Scientist: The target is Transcription regulator AsnC/Lrp ligand binding domain-containing protein.

Target sequence: MIKAYILVKTRVGKLEKVLQKARELKNVESIAVVTGDCDLIVKVKVRDTEQLLQLTDELQTIDGIRQTTTHVIEKEITL

Starting binder: GVEVTPGAIPTDDGTLLLIASVIPDGDKELFRPVLNALEDVAAELTDGTTPDEHARLVRAKVDKVFAENS

Predicted starting complex, target first:
Amino acid sequence: MIKAYILVKTRVGKLEKVLQKARELKNVESIAVVTGDCDLIVKVKVRDTEQLLQLTDELQTIDGIRQTTTHVIEKEITL
Amino acid sequence: GVEVTPGAIPTDDGTLLLIASVIPDGDKELFRPVLNALEDVAAELTDGTTPDEHARLVRAKVDKVFAENS
Repeated sequence: MIKAYILVKTRVGKLEKVLQKARELKNVESIAVVTGDCDLIVKVKVRDTEQLLQLTDELQTIDGIRQTTTHVIEKEITL
Repeated sequence: GVEVTPGAIPTDDGTLLLIASVIPDGDKELFRPVLNALEDVAAELTDGTTPDEHARLVRAKVDKVFAENS
């Protein structure tokens, strides 16, 4: 089981369209609309590497996506 | 190509996330072996792993991927 946050920058005027399309993807746990260096934070949980590749590929092909960055969670440590 | 940056993010509920940031600019052919290497990193981590130990392991395994795919 692999968890990741995918940070998305959208093209001007495309945020709502991208959000609508991103909500249709499988294995997306949540989407936050944010301000700052990116526009969306997409939290994902997939079975394996191949599912993550497929999901990022589907996300990146949505019209209006300018850039994505994937933060793969390697370990969660309770302090 | 693909850039991989190890990091550590504390959360509000007192956990520490050891992460590897992957920027998939351009070269998807490297994305699969990088993700496989990051799975190998995850398998070696323990609750005692420090951010520095994690970062060194990420760099070691990812550098090997880049060397093998250059």

All structures and binding outcomes here are computed predictions, not laboratory measurements.

What does V22F/P24A do? In the binder's second strand, V22 makes a backbone hydrogen bond with target T70, and P24 grazes target Q60 and T68.

Colleague: Predicted affinity is about the same, so the starting binder remains the parent sequence. F22 adds packing against target T70, and the A24 backbone bonds to target Q60 and T68. Binder F31 loses target T56, which may offset the gains.

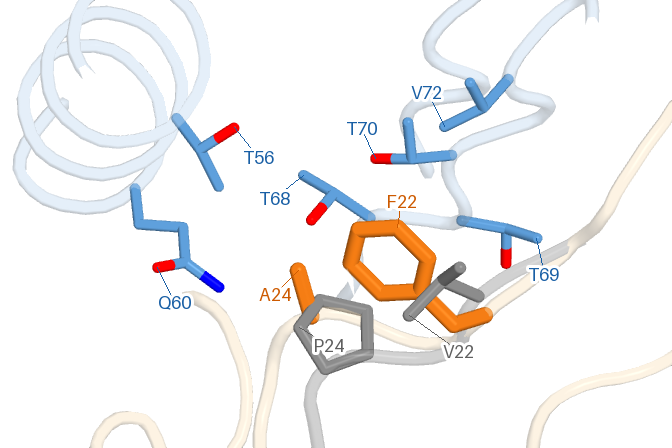
V22F/P24A near target Q60, T68 and T70, with old side chains gray, new ones orange and target residues blue. Here and below, any dashes link polar atoms that lie close in one sampled model; the text goes by what most predictions agree on, which may be fewer bonds.

Scientist: And T11E/E39Q? Binder T11, in the first strand, has no lasting contact. E39, in the first helix, rests against target I2 and hydrogen-bonds to T49.

Colleague: This mutant is favored by the calculation and becomes the parent sequence. E11 brushes target Y5, Q39 keeps I2 but loses the T49 bond, and binder T15 and L17 gain packing against target E76 and Y5, respectively. Closer strand contact may help, but neither edit can be credited alone.

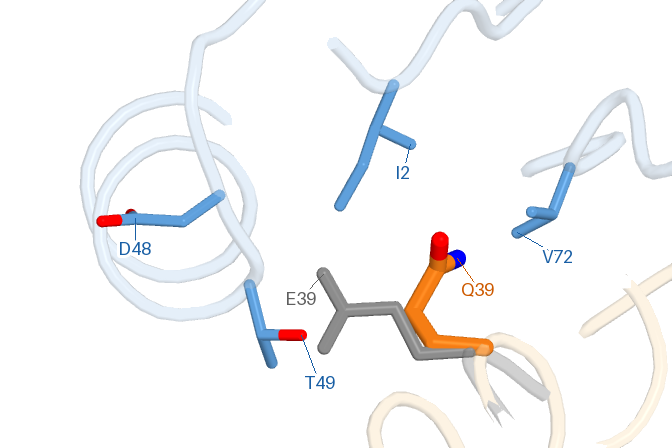
E39Q beside target I2 and T49.

Scientist: What about L38E? That leucine in the first helix lies against target V72 and E74.

Colleague: It is predicted to weaken binding greatly. No reliable bound arrangement emerges. A carboxylate probably fits poorly in a sheltered spot beside the acidic E74.

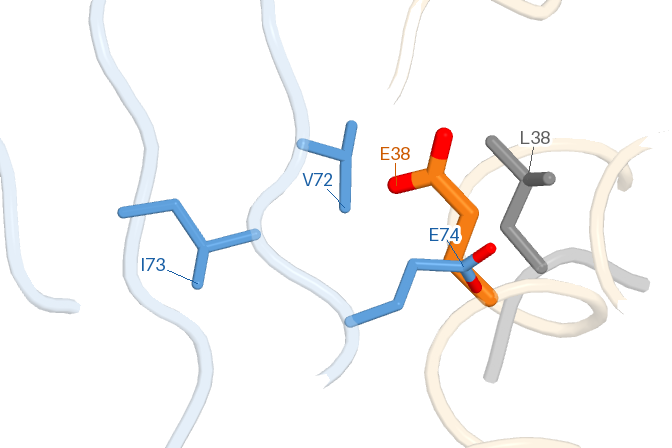
L38E overlaid on the parent's pose, near target V72 and E74.

Scientist: How does P24Y fare? The binder's proline only skims target Q60 and T68 through T70.

Colleague: Predicted affinity is higher, and the edit joins the parent sequence. Y24 packs against target T56 and Q60, and its backbone hydrogen-bonds to Q60. The ring likely fills unused space, and replacing proline also frees a backbone NH.

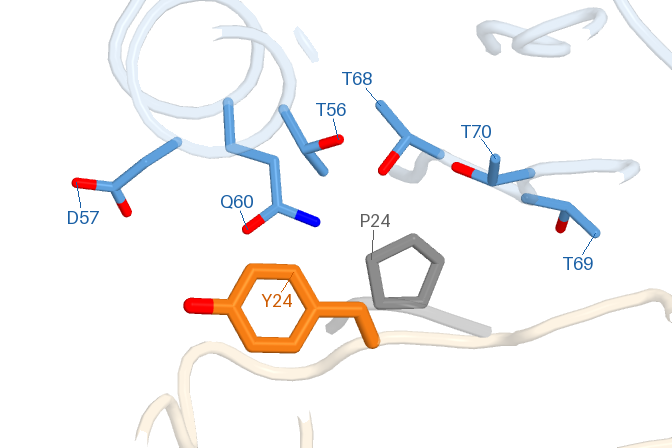
P24Y beside target T56, D57 and Q60.

Scientist: And I19L/D47W? Binder I19, in the second strand, contacts target H71 and I73, while loop residue D47 forms a salt bridge with target K75.

Colleague: The calculation disfavors the pair. L19 keeps only H71, and W47 trades the salt bridge for packing against target I77. Either loss could be responsible.

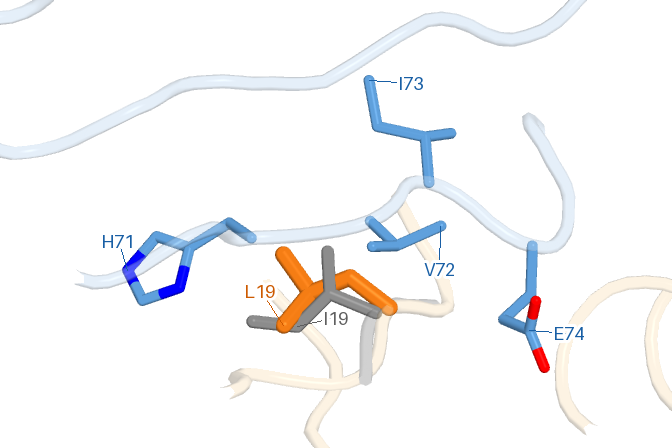
I19L beside target H71 and I73.

Scientist: What happens with G14L/D47M? Binder G14 pairs its backbone with target L79, and D47 bridges to target K75.

Colleague: This is expected to be a much weaker binder, with no dependable placement on the target. Methionine cannot form the salt bridge, and leucine may resist a backbone shape that glycine allows.

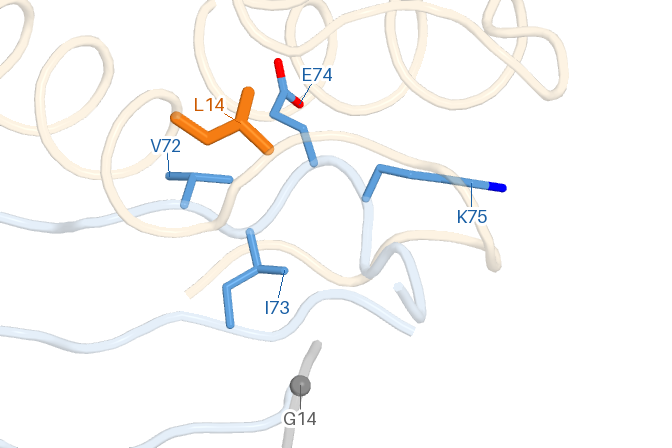
G14L overlaid on the parent's pose, with target V72 through K75.

Scientist: And V22I/A42Y? Binder V22 bonds to the backbone of target T70, and A42, in the first helix, touches target E74.

Colleague: Predicted affinity is lower. Both contacts persist, so they don't explain the drop. Tyrosine may be too bulky for alanine's place.

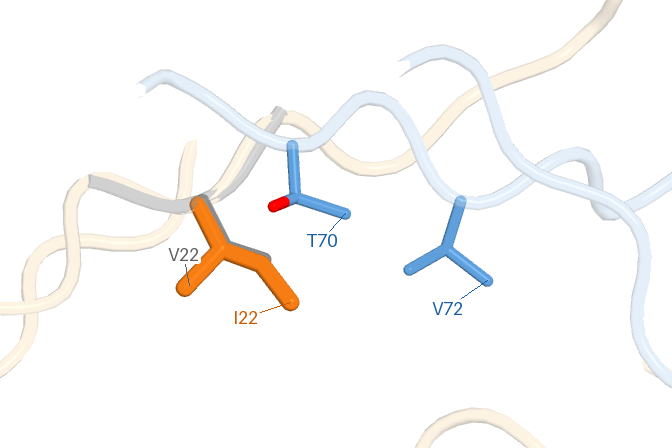
V22I beside target T70 and V72.

Scientist: What about P33D, at a position in the binder's first helix with no regular target contact?

Colleague: The calculation is essentially indifferent, and the parent sequence stays. D33 is also off the interface, which probably explains why, although binder Y24 picks up a hydrogen bond to target D57.

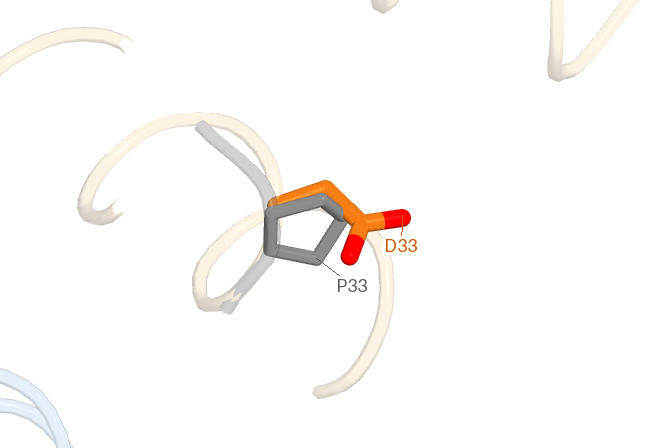
P33D, with no target residue close enough to draw.

Scientist: And I9T/F31K? Binder I9, in the first strand, grazes target H71. F31, in the first helix, lies against target L53 and T56.

Colleague: These edits are predicted to weaken binding. T9 loses contact, while K31 keeps L53, hydrogen-bonds to target T56 and Q60 and forms a salt bridge with D57. However, binder Y24 loses its T56 packing and Q60 bond. The new polar contacts may not repay the lost packing and the cost of stripping water from lysine.

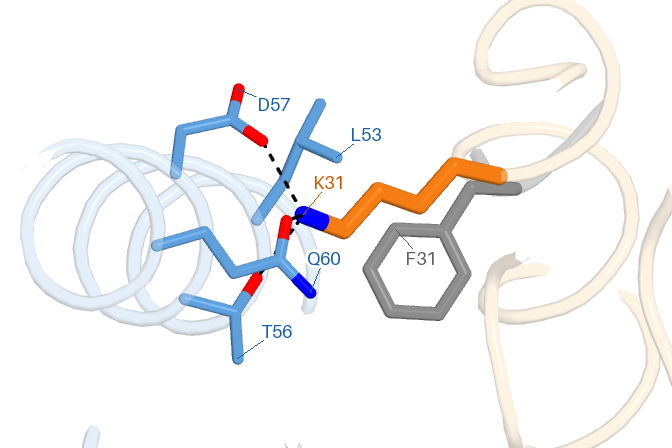
F31K among target L53, T56, D57 and Q60.

Scientist: What does S70Q do? The binder's terminal serine has no stable partner on the target.

Colleague: Predicted affinity hardly moves, and the edit is not kept. Q70 finds no partner either, so this end likely matters little.

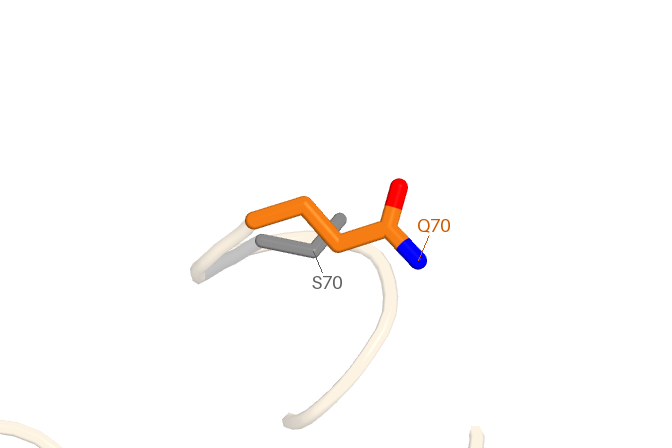
S70Q, with no target residue nearby.

Scientist: And V58P? That valine, in the binder's second helix, lightly touches target E74.

Colleague: It is disfavored by the calculation. P58 loses that touch, and binder H54 stops packing against E74, though some contacts appear elsewhere. Proline probably distorts the helix that positions H54.

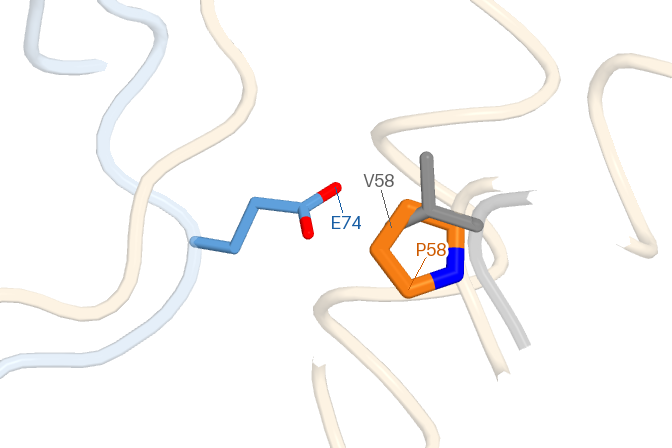
V58P near target E74.

Scientist: How about L38K? In the parent sequence, this leucine rests against target V72.

Colleague: Predicted affinity is far lower, and no convincing complex forms. Since both charges fare badly here, losing hydrophobic packing is a likelier cause than repulsion alone.

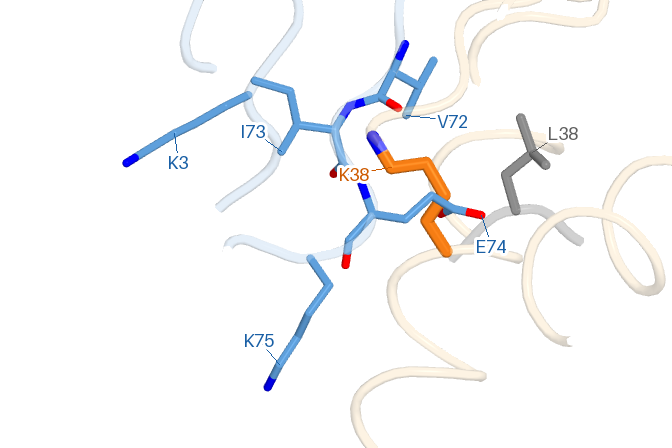
L38K overlaid on the parent's pose, near target V72 and E74.

Scientist: And I23M? Binder I23, in the second strand, brushes target T68 and T69.

Colleague: It is expected to bind about equally well, so the parent sequence stands. M23 also reaches target Q67, but its contacts all stay glancing, probably too light to matter.

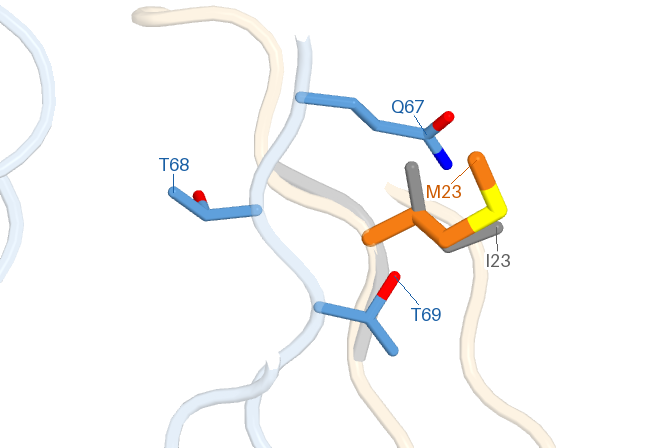
I23M beside target Q67, T68 and T69.

Scientist: What about G14L/L18D? Binder G14 pairs with target L79. L18 makes backbone bonds to target E74 and K75 and packs against K75 and I77.

Colleague: The calculation strongly disfavors this mutant and cannot place it with confidence. Aspartate would replace nonpolar packing with a charge and is a poor strand former. G14L may also contribute, as it appeared in another strongly disfavored pair.

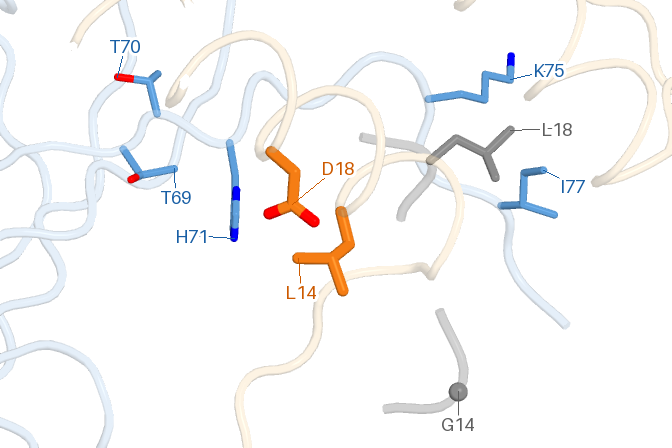
G14L/L18D overlaid on the parent's pose, with target residues including K75 and I77.

Scientist: And T15N/H54W? Binder T15, in the second strand, contacts target E76. H54, in the second helix, packs against target E74 and hydrogen-bonds to it.

Colleague: The pair is predicted to weaken binding sharply, leaving the bound position uncertain. Tryptophan may crowd E74, and asparagine suits strands less well than threonine, but their effects can't be separated.

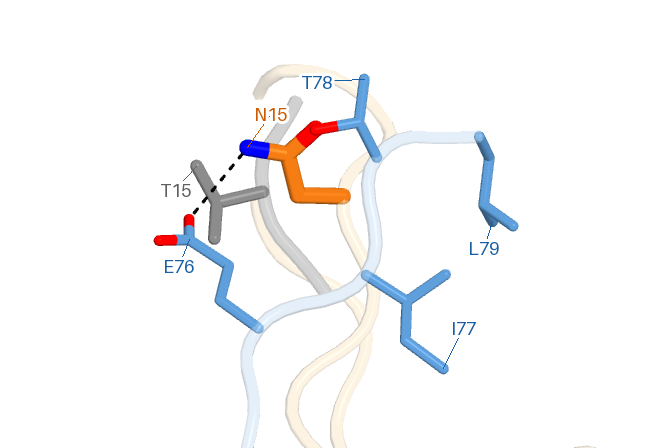
T15N beside target E76 through L79.

Scientist: What does F31Y/G48E do? Binder F31 lies against target L53 and T56, while loop residue G48 has no persistent contact.

Colleague: This mutant is expected to be a stronger binder and becomes the parent sequence. Y31 keeps L53 and hydrogen-bonds to T56, while binder Y24 exchanges its T56 packing for a hydrogen bond to target D57. Adding a hydroxyl while keeping the ring plausibly suits this partly polar patch. E48 stays off the target, though it could help indirectly.

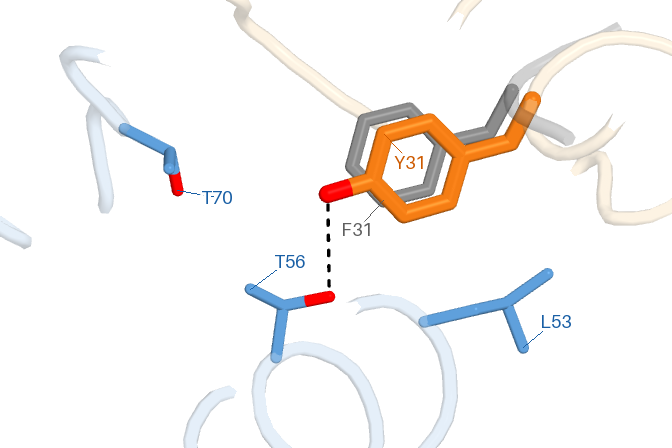
F31Y beside target L53, T56 and T70.

Scientist: And I23N/L38D? Binder I23 now sits against target T69, and L38 against target E74.

Colleague: Predicted affinity is much lower. N23 hydrogen-bonds to target Q67 and T69, but D38 loses contact, as does binder Q39 with target T49, and the bond from Y24 to target D57 disappears. A charge at position 38 is again the likely problem, although I23N isn't tested alone.

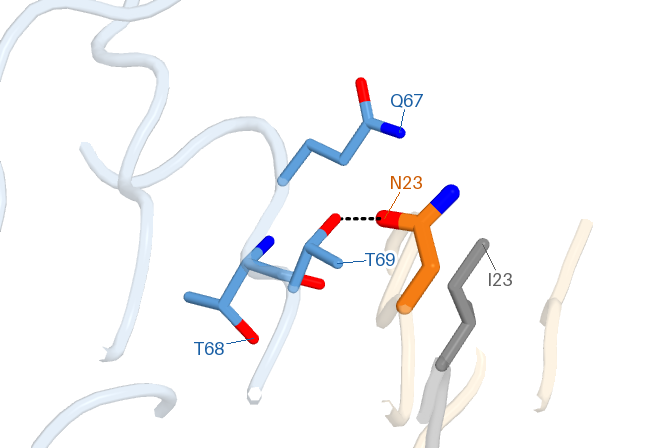
I23N beside target Q67, T68 and T69.

Scientist: What about V22Y/Y24K? Binder V22 pairs with target T70, and Y24 hydrogen-bonds to target D57 and Q60.

Colleague: It is heavily disfavored by the calculation. Neither new residue holds on to the target, and binder Y31 loses its bond to target T56. This end of the strand seems to come away, perhaps through crowding at 22 or loss of the ring at 24.

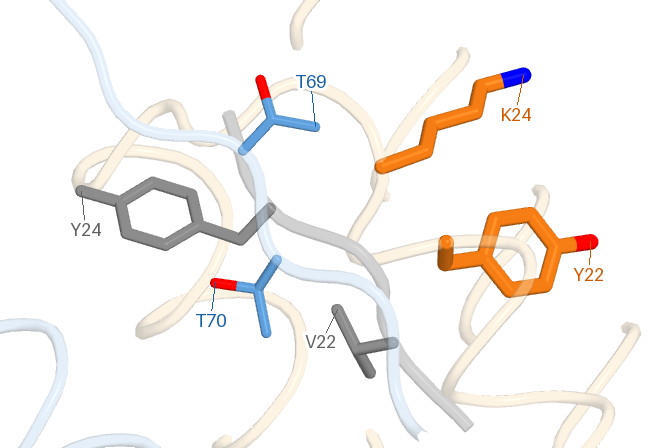
V22Y/Y24K near target T69 and T70, with the old binder overlaid on the new pose.

Scientist: How does L18A/N36S fare? Binder L18 pairs its backbone with target E74 and K75 and rests against K75 and I77. N36, in the binder's first helix, hydrogen-bonds to target T49.

Colleague: This mutant is expected to be a far weaker binder, and where it would sit on the target is unclear. Alanine is probably too short to match leucine's packing, which fits the poor showing of the mutant with aspartate there. Serine may also fall short of T49, so neither edit can be blamed alone.

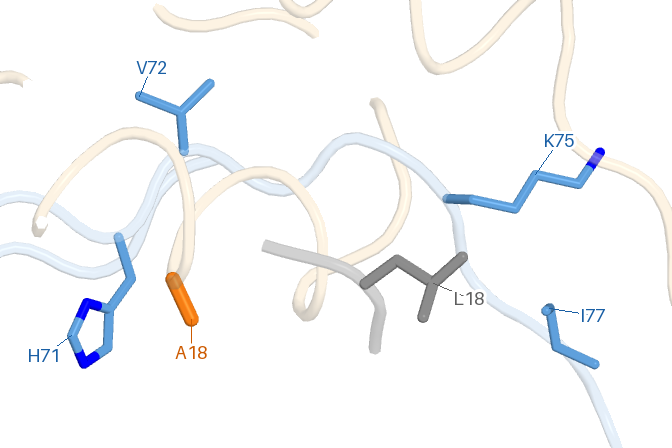
L18A overlaid on the parent's pose, near target K75 and I77.

Scientist: Which design comes out best overall?

Colleague: The one carrying T11E/P24Y/F31Y/E39Q/G48E. Its predicted affinity is far higher than the starting binder's, and its interface is modelled with confidence.

Its sequence: GVEVTPGAIPEDDGTLLLIASVIYDGDKELYRPVLNALQDVAAELTDETTPDEHARLVRAKVDKVFAENS

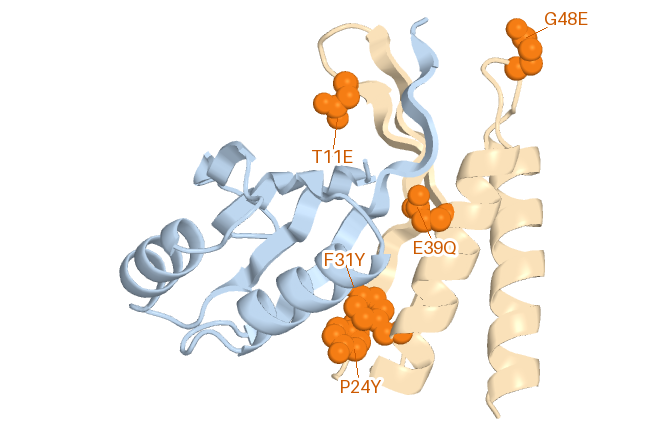
The final complex, with the target pale blue, the binder pale orange and side chains changed from the start as orange spheres.

Scientist: So what does this target want from a binder?

Colleague: The predictions favor a strand, binder residues 14 to 22, whose backbone pairs with target T70 through L79, with hydrophobic side chains at 16 to 19. Alongside it, a helix lays binder L35 against target T49, L52 and L53, and keeps a nonpolar L38 near target V72 and E74. Tyrosines at binder 24 and 31 appear to suit the target helix from L53 to Q60, offering both packing and hydrogen bonds.

Around that core, the favored design has salt bridges from binder K28, R32 and D47 to target D57, E50 and K75, respectively, and hydrogen bonds from binder E11 and H54 to target Y5 and E74.

The predictions argue against charge at binder 38 and proline at 58. Less certainly, because the edits came in pairs, they discourage charge at 18, 24 or 31, a small side chain at 18, bulk at 14, 42 or 54, and giving up the D47 salt bridge.